The target was alkylmercury lyase from Mycobacteriaceae.

Target sequence: MRVEILSSSDCPNAAAAHELLVDCLAVLGIDTAIVERVGPFPSPSVLIDGTDVMCPDQPPTGDFCRLDLPTRELIFAALRRAVAAES

Starting binder sequence: SREVRRLKRFLRESVKELIKFVERTMAEEPETVLRIKRRLRNEGYSERALREAKRLIEKKMKDPEARQLAVNFINHLIKKKRELLRAIRREAQQ

Predicted complex (target, then binder):
């Protein structure tokens, strides 16, 4: 699976999203690197296999700050789906 | 300029995200939500409008974690608004 964080240097909260994602990977025992991409993105965005965990039906496009962060539960659900898909 | 246009779009879209968050997290304060939305939309995302939104959130938003997130977010937007105004000023002097 591919795990990514998209962020912008103009926005807060990327560190909080990163910490939460690291914790979720550790709890589920998933040994994968987090790909960090900095640029004109909705920031922060957590992607699992290219899909935004908060908005799975639209691409992560735009240059703005998000105030909503993914919950632990949303990240767990996306990671579990990705693990199941790899079997 | 490209930088000024980018910062204007960035602020406009980021304020829309703030409005969505306020609508969701302060649903029990509908009059305050409407006041925040009106102020931000009518004053073109001015620093004064952002400061008023922050003051109302500090006073009326009950969830302390959500309140802190929103306050921090607004502080970043004020900083970016000041950067935009500086960029406009630099271009006018060229």
């Amino acid at each position: 699976m591919r795990v990514e964080i998209l962020s912008s240097s103009d926005c807060p909260n990327a560190a909080a999203a990163h910490e939460l994602l690291v914790d979720c990977l550790a709890v589920l025992g998933i040994d994968t690197a987090i790909v960090e991409r900095v640029g004109p993105f909705p920031s922060p965005s957590v992607l699992i296999d290219g899909t935004d965990v908060m908005c799975p039906d639209q691409p992560p496009t735009g240059d703005f700050c998000r105030l909503d962060l993914p919950t632990r539960e949303l990240i767990f659900a996306a990671l579990r789906r990705a693990v199941a898909a790899e079997s | 300029s490209r930088e000024v246009r980018r910062l204007k779009r960035f602020l406009r879209e980021s304020v829309k995200e703030l409005i969505k968050f306020v609508e969701r997290t302060m649903a029990e304060e509908p009059e305050t939500v409407l006041r925040i939305k009106r102020r931000l939309r009518n004053e073109g995302y001015s620093e004064r409008a952002l400061r008023e939104a922050k003051r109302l959130i500090e006073k009326k938003m009950k969830d302390p974690e959500a309140r802190q997130l929103a306050v921090n977010f607004i502080n970043h937007l004020i900083k970016k608004k000041r950067e935009l105004l500086r960029a406009i000023r630099r271009e006018a002097q060229q």

All structures and binding outcomes described here were predicted by computation, and none was measured.

## Design 1: Arg6 and Phe10

Changing arginine 6 to proline and phenylalanine 10 to proline in the binder's first helix was disfavored by the calculation relative to the starting design. Arg6 had formed salt bridges with target Asp10 and Asp63, while Phe10 lay against both and against Cys11, Phe64 and Cys65. No reliable complex was predicted afterward, plausibly because proline disrupts helices.

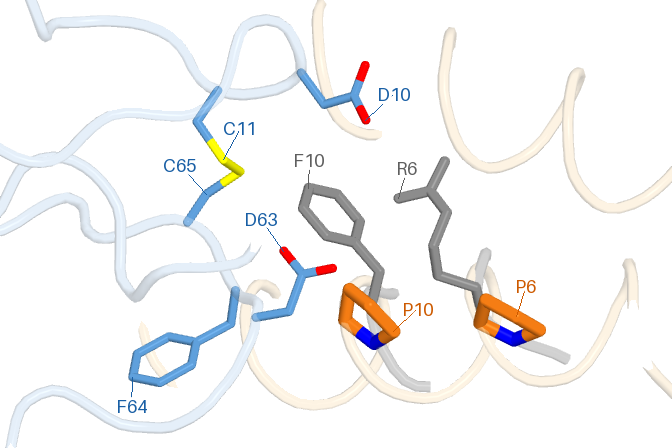
Arginine 6 to proline and phenylalanine 10 to proline near target Asp10, Asp63 and Phe64, with old side chains gray, new ones orange and target residues blue. Here and below, any dashes link polar atoms that lie close in one sampled model; a bond that most other predictions lack is treated as absent in the text.

## Design 2: Glu13 and Leu69

Glutamate 13 to valine with leucine 69 to tyrosine, again in the starting design, was strongly disfavored. Glu13 had rested against target Phe64, and Leu69, in the fourth helix, had grazed target Asn13 and Leu67. The altered binder could not be placed with confidence, and the two effects could not be separated.

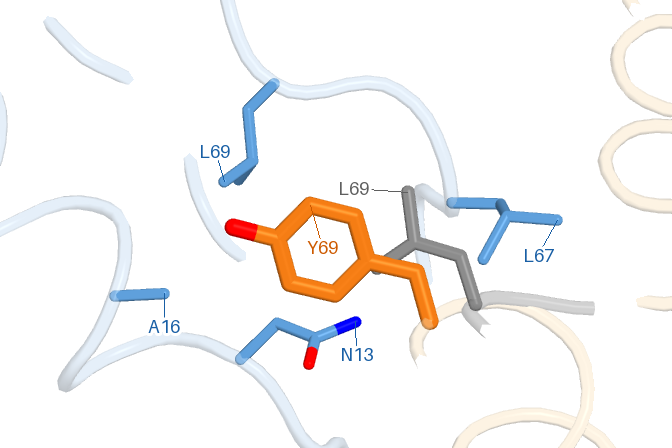
Leucine 69 to tyrosine near target Asn13 and Leu67.

## Design 3: Phe21

The single replacement of phenylalanine 21 to methionine was disfavored. The ring, on the first helix, had packed against target Leu67, and without it the binding arrangement became uncertain. A flexible side chain may have been a poor substitute for that broad, rigid surface.

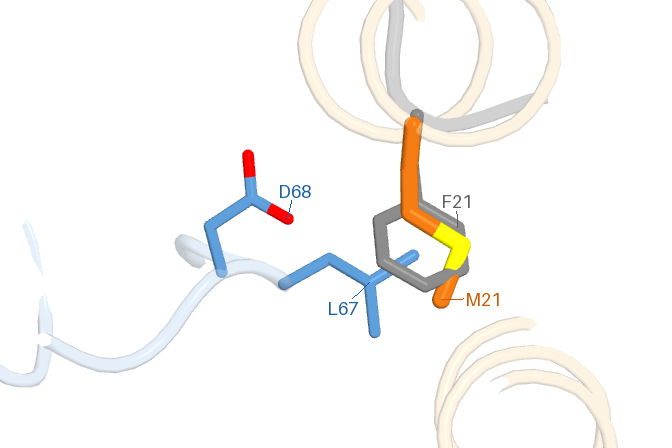
Phenylalanine 21 to methionine beside target Leu67 and Asp68.

## Design 4: His76

Histidine 76 to glutamate, in the fourth helix, was neither favored nor disfavored, and the starting design was retained. Both side chains lay against target Pro12, suggesting that this contact did not require a ring. Binder Phe73 also reached Pro12, while binder Arg6 lost its salt bridge to target Asp10.

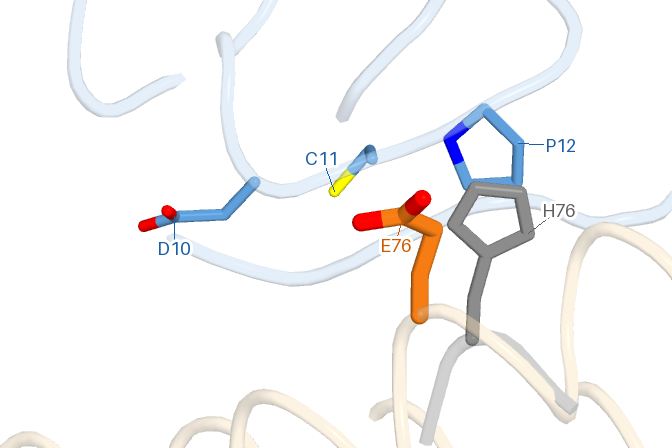
Histidine 76 to glutamate beside target Asp10, Cys11 and Pro12.

## Design 5: Phe73 and Lys80

Pairing phenylalanine 73 to tyrosine with lysine 80 to tyrosine was disfavored by the calculation. In the fourth helix, Phe73 had covered target Cys65, Arg66 and Leu67, and Lys80 had formed a salt bridge with target Asp10. No dependable arrangement emerged; the added hydroxyl at 73 or the lost charge at 80 could have contributed.

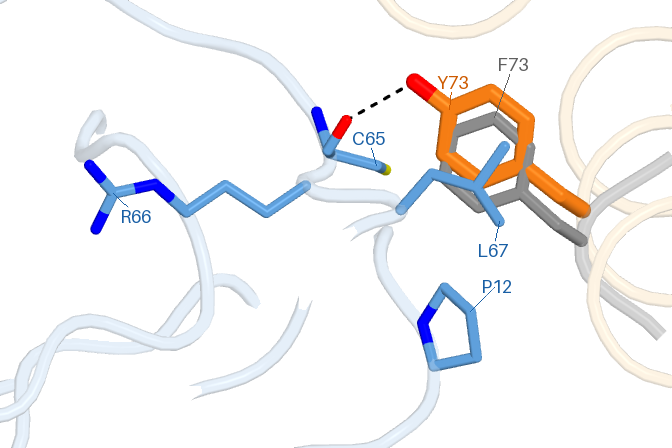
Phenylalanine 73 to tyrosine near target Cys65, Arg66 and Leu67.

## Design 6: Phe10

Phenylalanine 10 to histidine was favored, and this became the best design so far. Histidine kept the packing against target Asp10, Asp63 and Phe64, gave up Cys11 and Cys65, and hydrogen-bonded to both the side chain and backbone of Asp63. Binder Leu69 also settled against target Leu67. A hydrogen-bond donor probably suited these acidic loops better than a nonpolar ring.

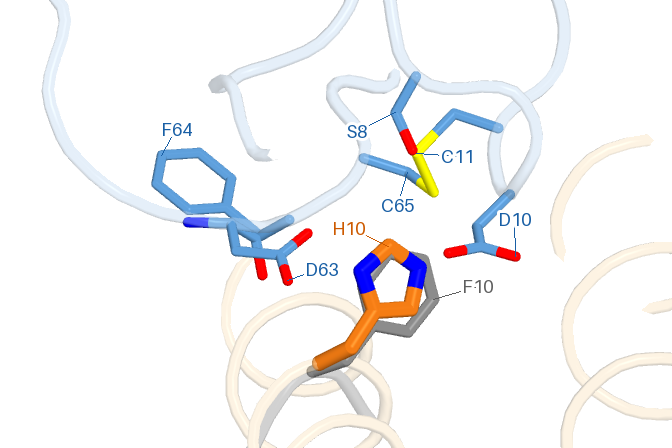
Phenylalanine 10 to histidine among target Asp10, Asp63 and Phe64.

## Design 7: Glu13

With His10 carried forward, glutamate 13 to lysine made little difference to the calculation and was not kept. Either residue leaned on target Phe64, so the contact likely depended on the side chain's hydrocarbon stem more than its charge.

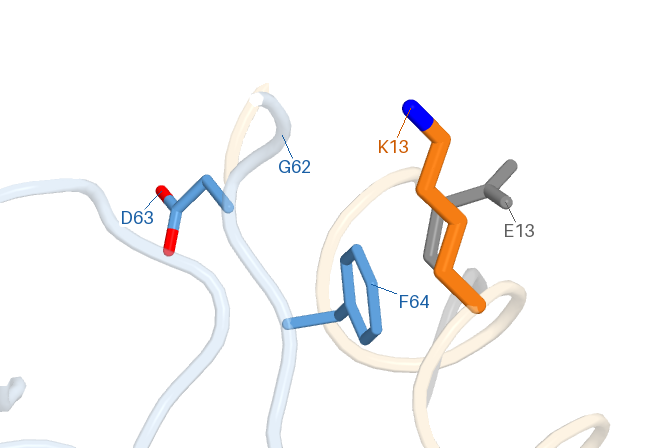
Glutamate 13 to lysine beside target Gly62, Asp63 and Phe64.

## Design 8: Phe73

Phenylalanine 73 to alanine came out level with the best design so far and was not adopted. Alanine still touched target Leu67 but no longer reached Cys65 or Arg66. Binder Arg6 and His10 lost some contacts, while binder Glu13, Ser14 and His76 gained others with target Asp63, Phe64 and Cys65, respectively, perhaps offsetting the missing ring.

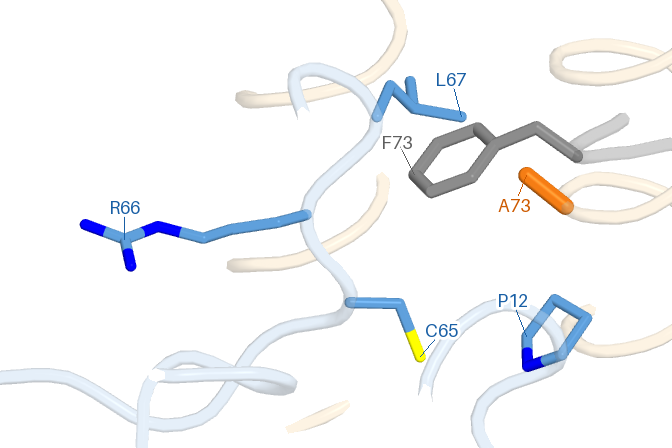
Phenylalanine 73 to alanine near target Cys65, Arg66 and Leu67.

## Design 9: Phe21

Changing phenylalanine 21 to leucine was strongly disfavored. Where the ring had met target Leu67, the prediction no longer gave a trustworthy interface. Taken with the methionine result, this suggested that hydrophobicity alone was insufficient and that the ring's size or shape mattered.

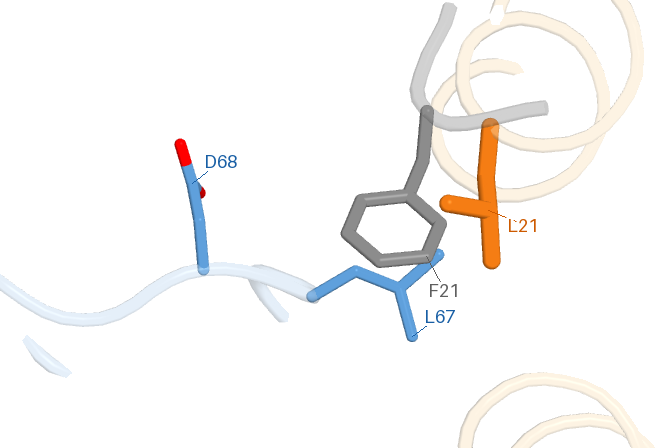
Phenylalanine 21 to leucine beside target Leu67 and Asp68.

## Design 10: Ser14 and Phe73

Serine 14 to leucine together with phenylalanine 73 to glutamate was heavily disfavored by the calculation. Ser14 had hydrogen-bonded to the backbone of target Cys65, a residue that Phe73 also contacted. The new binder's position was unresolved. Leucine's side chain cannot make that bond, and glutamate may have put a charge against target Leu67, but neither effect was isolated.

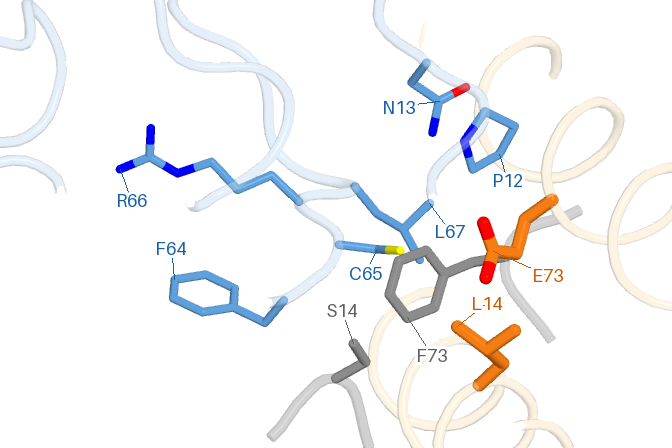
Serine 14 to leucine and phenylalanine 73 to glutamate around target Phe64, Cys65 and Leu67.

## Design 11: Arg24 and Ala70

The design combining arginine 24 to phenylalanine and alanine 70 to glutamate was strongly disfavored. Arg24 had formed a salt bridge with target Asp68, whereas Phe24 found no consistent partner. Glu70, like alanine, only brushed target Leu67, and binder contacts with target Asp10 and Cys11 were lost elsewhere. Both replacements made the binder more negative, which may have been unhelpful near an acidic site.

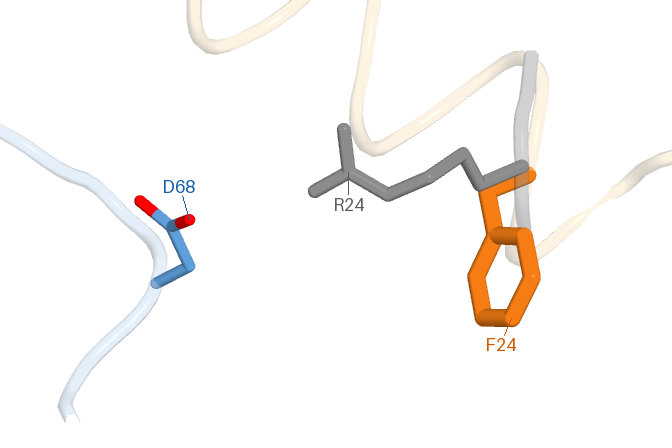
Arginine 24 to phenylalanine near target Asp68.

## Design 12: His10

Histidine 10 to lysine left the outcome essentially unchanged, so histidine stayed. Lysine preserved the packing against target Asp10, Asp63 and Phe64, trading histidine's hydrogen bonds for salt bridges to both aspartates and a hydrogen bond to target Ser8. Either polar side chain appeared able to satisfy this acidic patch.

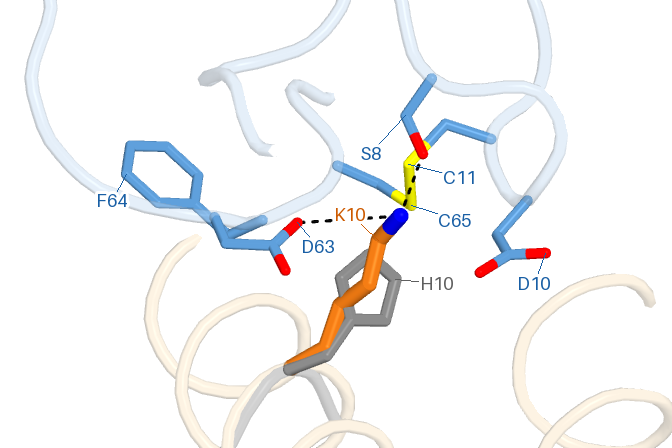
Histidine 10 to lysine among target Ser8, Asp10, Asp63 and Phe64.

## Design 13: Leu69

On its own, leucine 69 to tyrosine was disfavored. Leucine had simply rested on target Leu67; tyrosine packed against both Asn13 and Leu67 of the target and hydrogen-bonded to Asn13 and the Leu67 backbone. These added contacts did not explain the outcome.

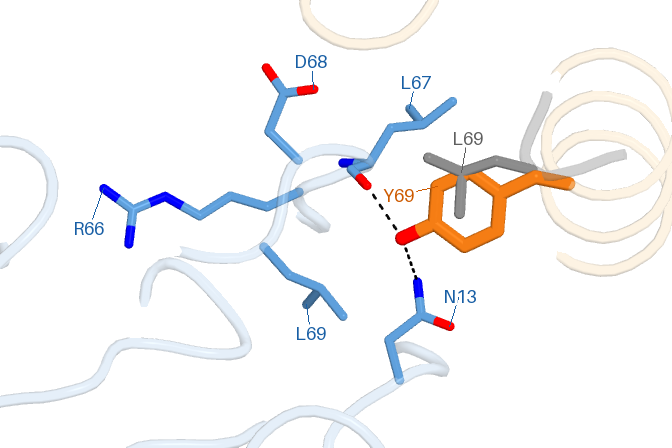
Leucine 69 to tyrosine near target Asn13, Leu67 and Asp68.

## Design 14: Phe73 and Glu83

Phenylalanine 73 to methionine with glutamate 83 to tyrosine was about neutral, and neither was kept. Met73 held target Cys65 and Leu67 and exchanged Arg66 for Pro12. Tyr83 made no lasting contact but removed a negative charge near target Asp10. Any relief may have been offset by the loss of binder Arg6's salt bridges.

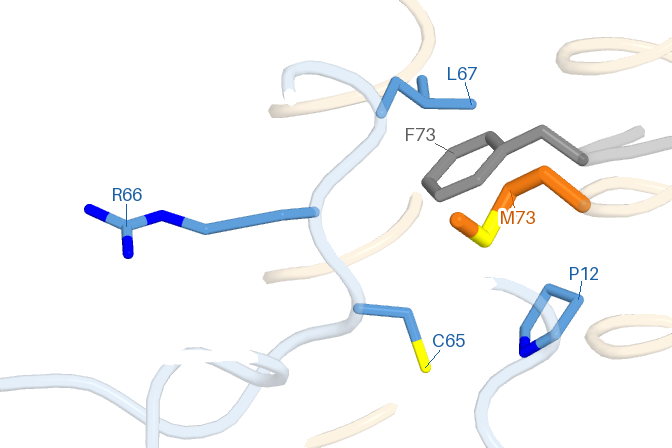
Phenylalanine 73 to methionine near target Pro12, Cys65 and Leu67.

## Design 15: Glu17

Glutamate 17 to phenylalanine, in the first helix, was disfavored by a wide margin. The ring kept glutamate's contact with target Phe64 and extended to Arg66 and Asp68. However, binder Arg24 lost its salt bridge to Asp68, and binder His10 stopped packing against target Asp10 and Asp63. The added bulk may have displaced neighboring interactions.

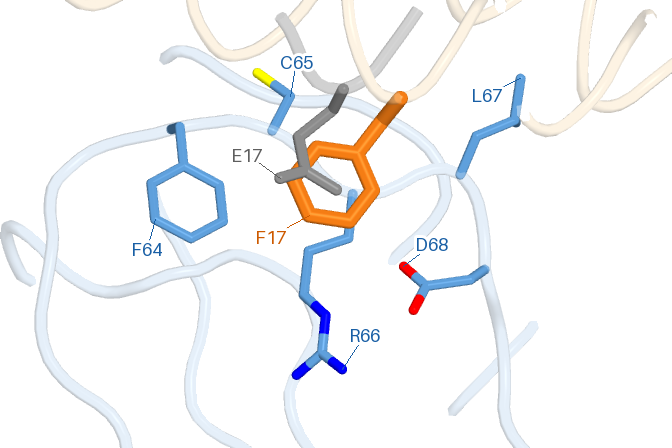
Glutamate 17 to phenylalanine near target Phe64, Arg66 and Asp68.

## Design 16: His10 and Phe21

Histidine 10 to isoleucine plus phenylalanine 21 to methionine was strongly disfavored by the calculation. No credible complex was obtained. Isoleucine could not reproduce histidine's hydrogen bonds to target Asp63, and methionine, replacing the ring against target Leu67, had already been disfavored alone, so both plausibly contributed.

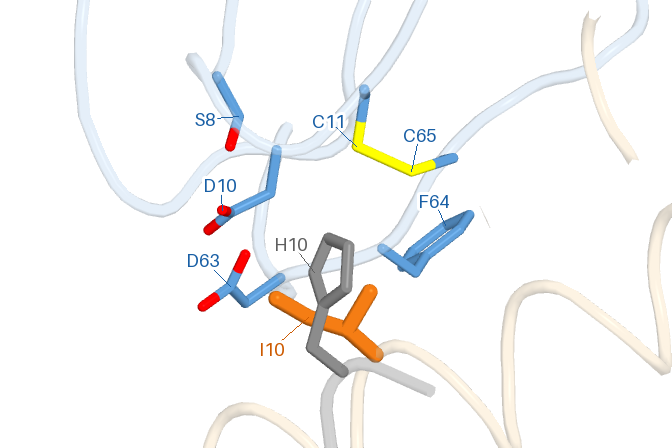
Histidine 10 to isoleucine among target Asp10, Asp63 and Phe64.

## Design 17: Glu17 and Lys80

Combining glutamate 17 to asparagine with lysine 80 to glutamate was also strongly disfavored. Asn17 maintained the contact with target Phe64, but Glu80 lost lysine's salt bridge to target Asp10 and only skimmed Cys65. Binder Arg6 and His10 also lost contacts with Asp10. Charge repulsion was a likely cause, although the replacement at 80 was not tested alone.

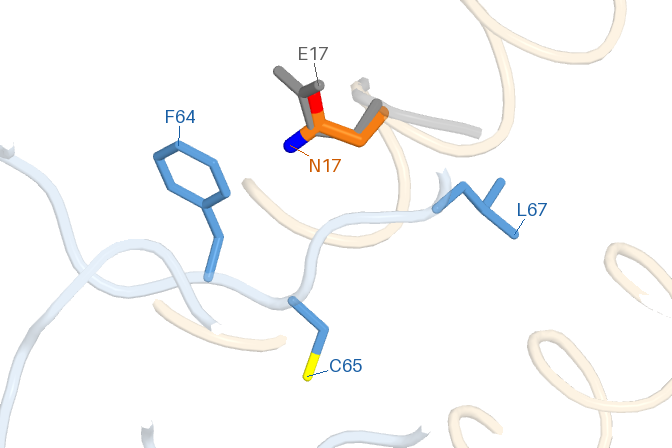
Glutamate 17 to asparagine near target Phe64, Cys65 and Leu67.

## Design 18: Ser14 and Phe73

Serine 14 to threonine with phenylalanine 73 to glutamine was strongly favored by the calculation, and both were kept. Thr14 preserved serine's hydrogen bond to the target Cys65 backbone and added packing against that residue. Gln73 stayed against target Leu67 and exchanged the ring's other contacts for its own hydrogen bond to the Cys65 backbone. Engaging this loop from both helices may explain the gain, though neither replacement could be credited separately.

Binder Glu13 gained a hydrogen bond to the target Asp63 backbone, and binder Asn72 met target Pro12. The improvement came even though binder Arg6 and His10 lost contacts with target Asp10, and target Asp68 lost its salt bridge to binder Arg24 and lay near the like charge of binder Glu17.

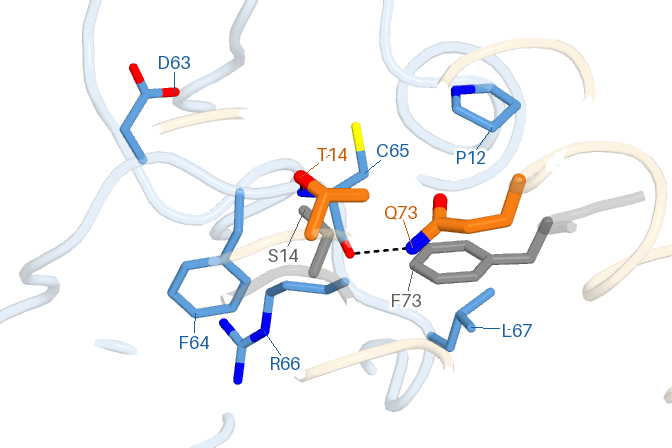
Serine 14 to threonine and phenylalanine 73 to glutamine around target Phe64, Cys65 and Leu67.

## Final design and target preferences

Design 18 was the best overall and was strongly favored over the start. It carried phenylalanine 10 to histidine, serine 14 to threonine and phenylalanine 73 to glutamine.

Final binder sequence: SREVRRLKRHLRETVKELIKFVERTMAEEPETVLRIKRRLRNEGYSERALREAKRLIEKKMKDPEARQLAVNQINHLIKKKRELLRAIRREAQQ

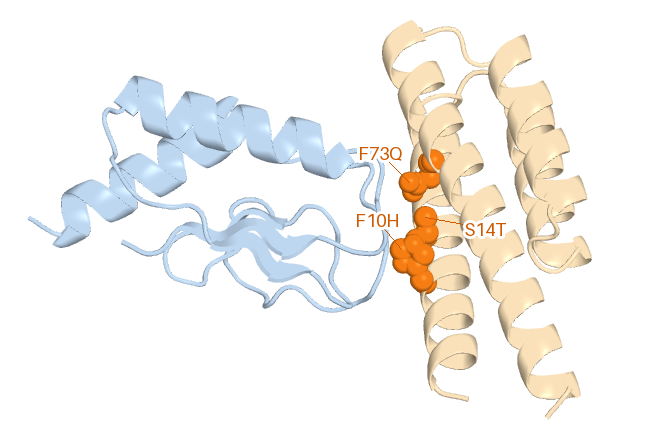
The final complex, with the target pale blue, the binder pale orange and side chains that differ from the start as orange spheres.

The predictions favored a binder whose first and fourth helices engaged the target loops around Asp10 and from Asp63 to Leu67. They preferred a hydrogen-bond donor, histidine or lysine, at binder position 10 facing target Asp63, and phenylalanine at 21 against target Leu67. Threonine at 14 and glutamine at 73 were favored as a pair, both bonding to the target Cys65 backbone. Binder positions 13 and 76 supplied packing against target Phe64 and Pro12 and tolerated changes in charge.

The calculation disfavored methionine or leucine at binder position 21 and the aromatic replacements at 17 and 69, even though the latter added contacts. Helix prolines and removal of the positive charge at 24 or 80 also appeared best avoided, although that evidence came only from paired replacements and the final design lacked the salt bridges at those positions. Overall, predicted binding benefited more from well-placed polar groups than from added bulk.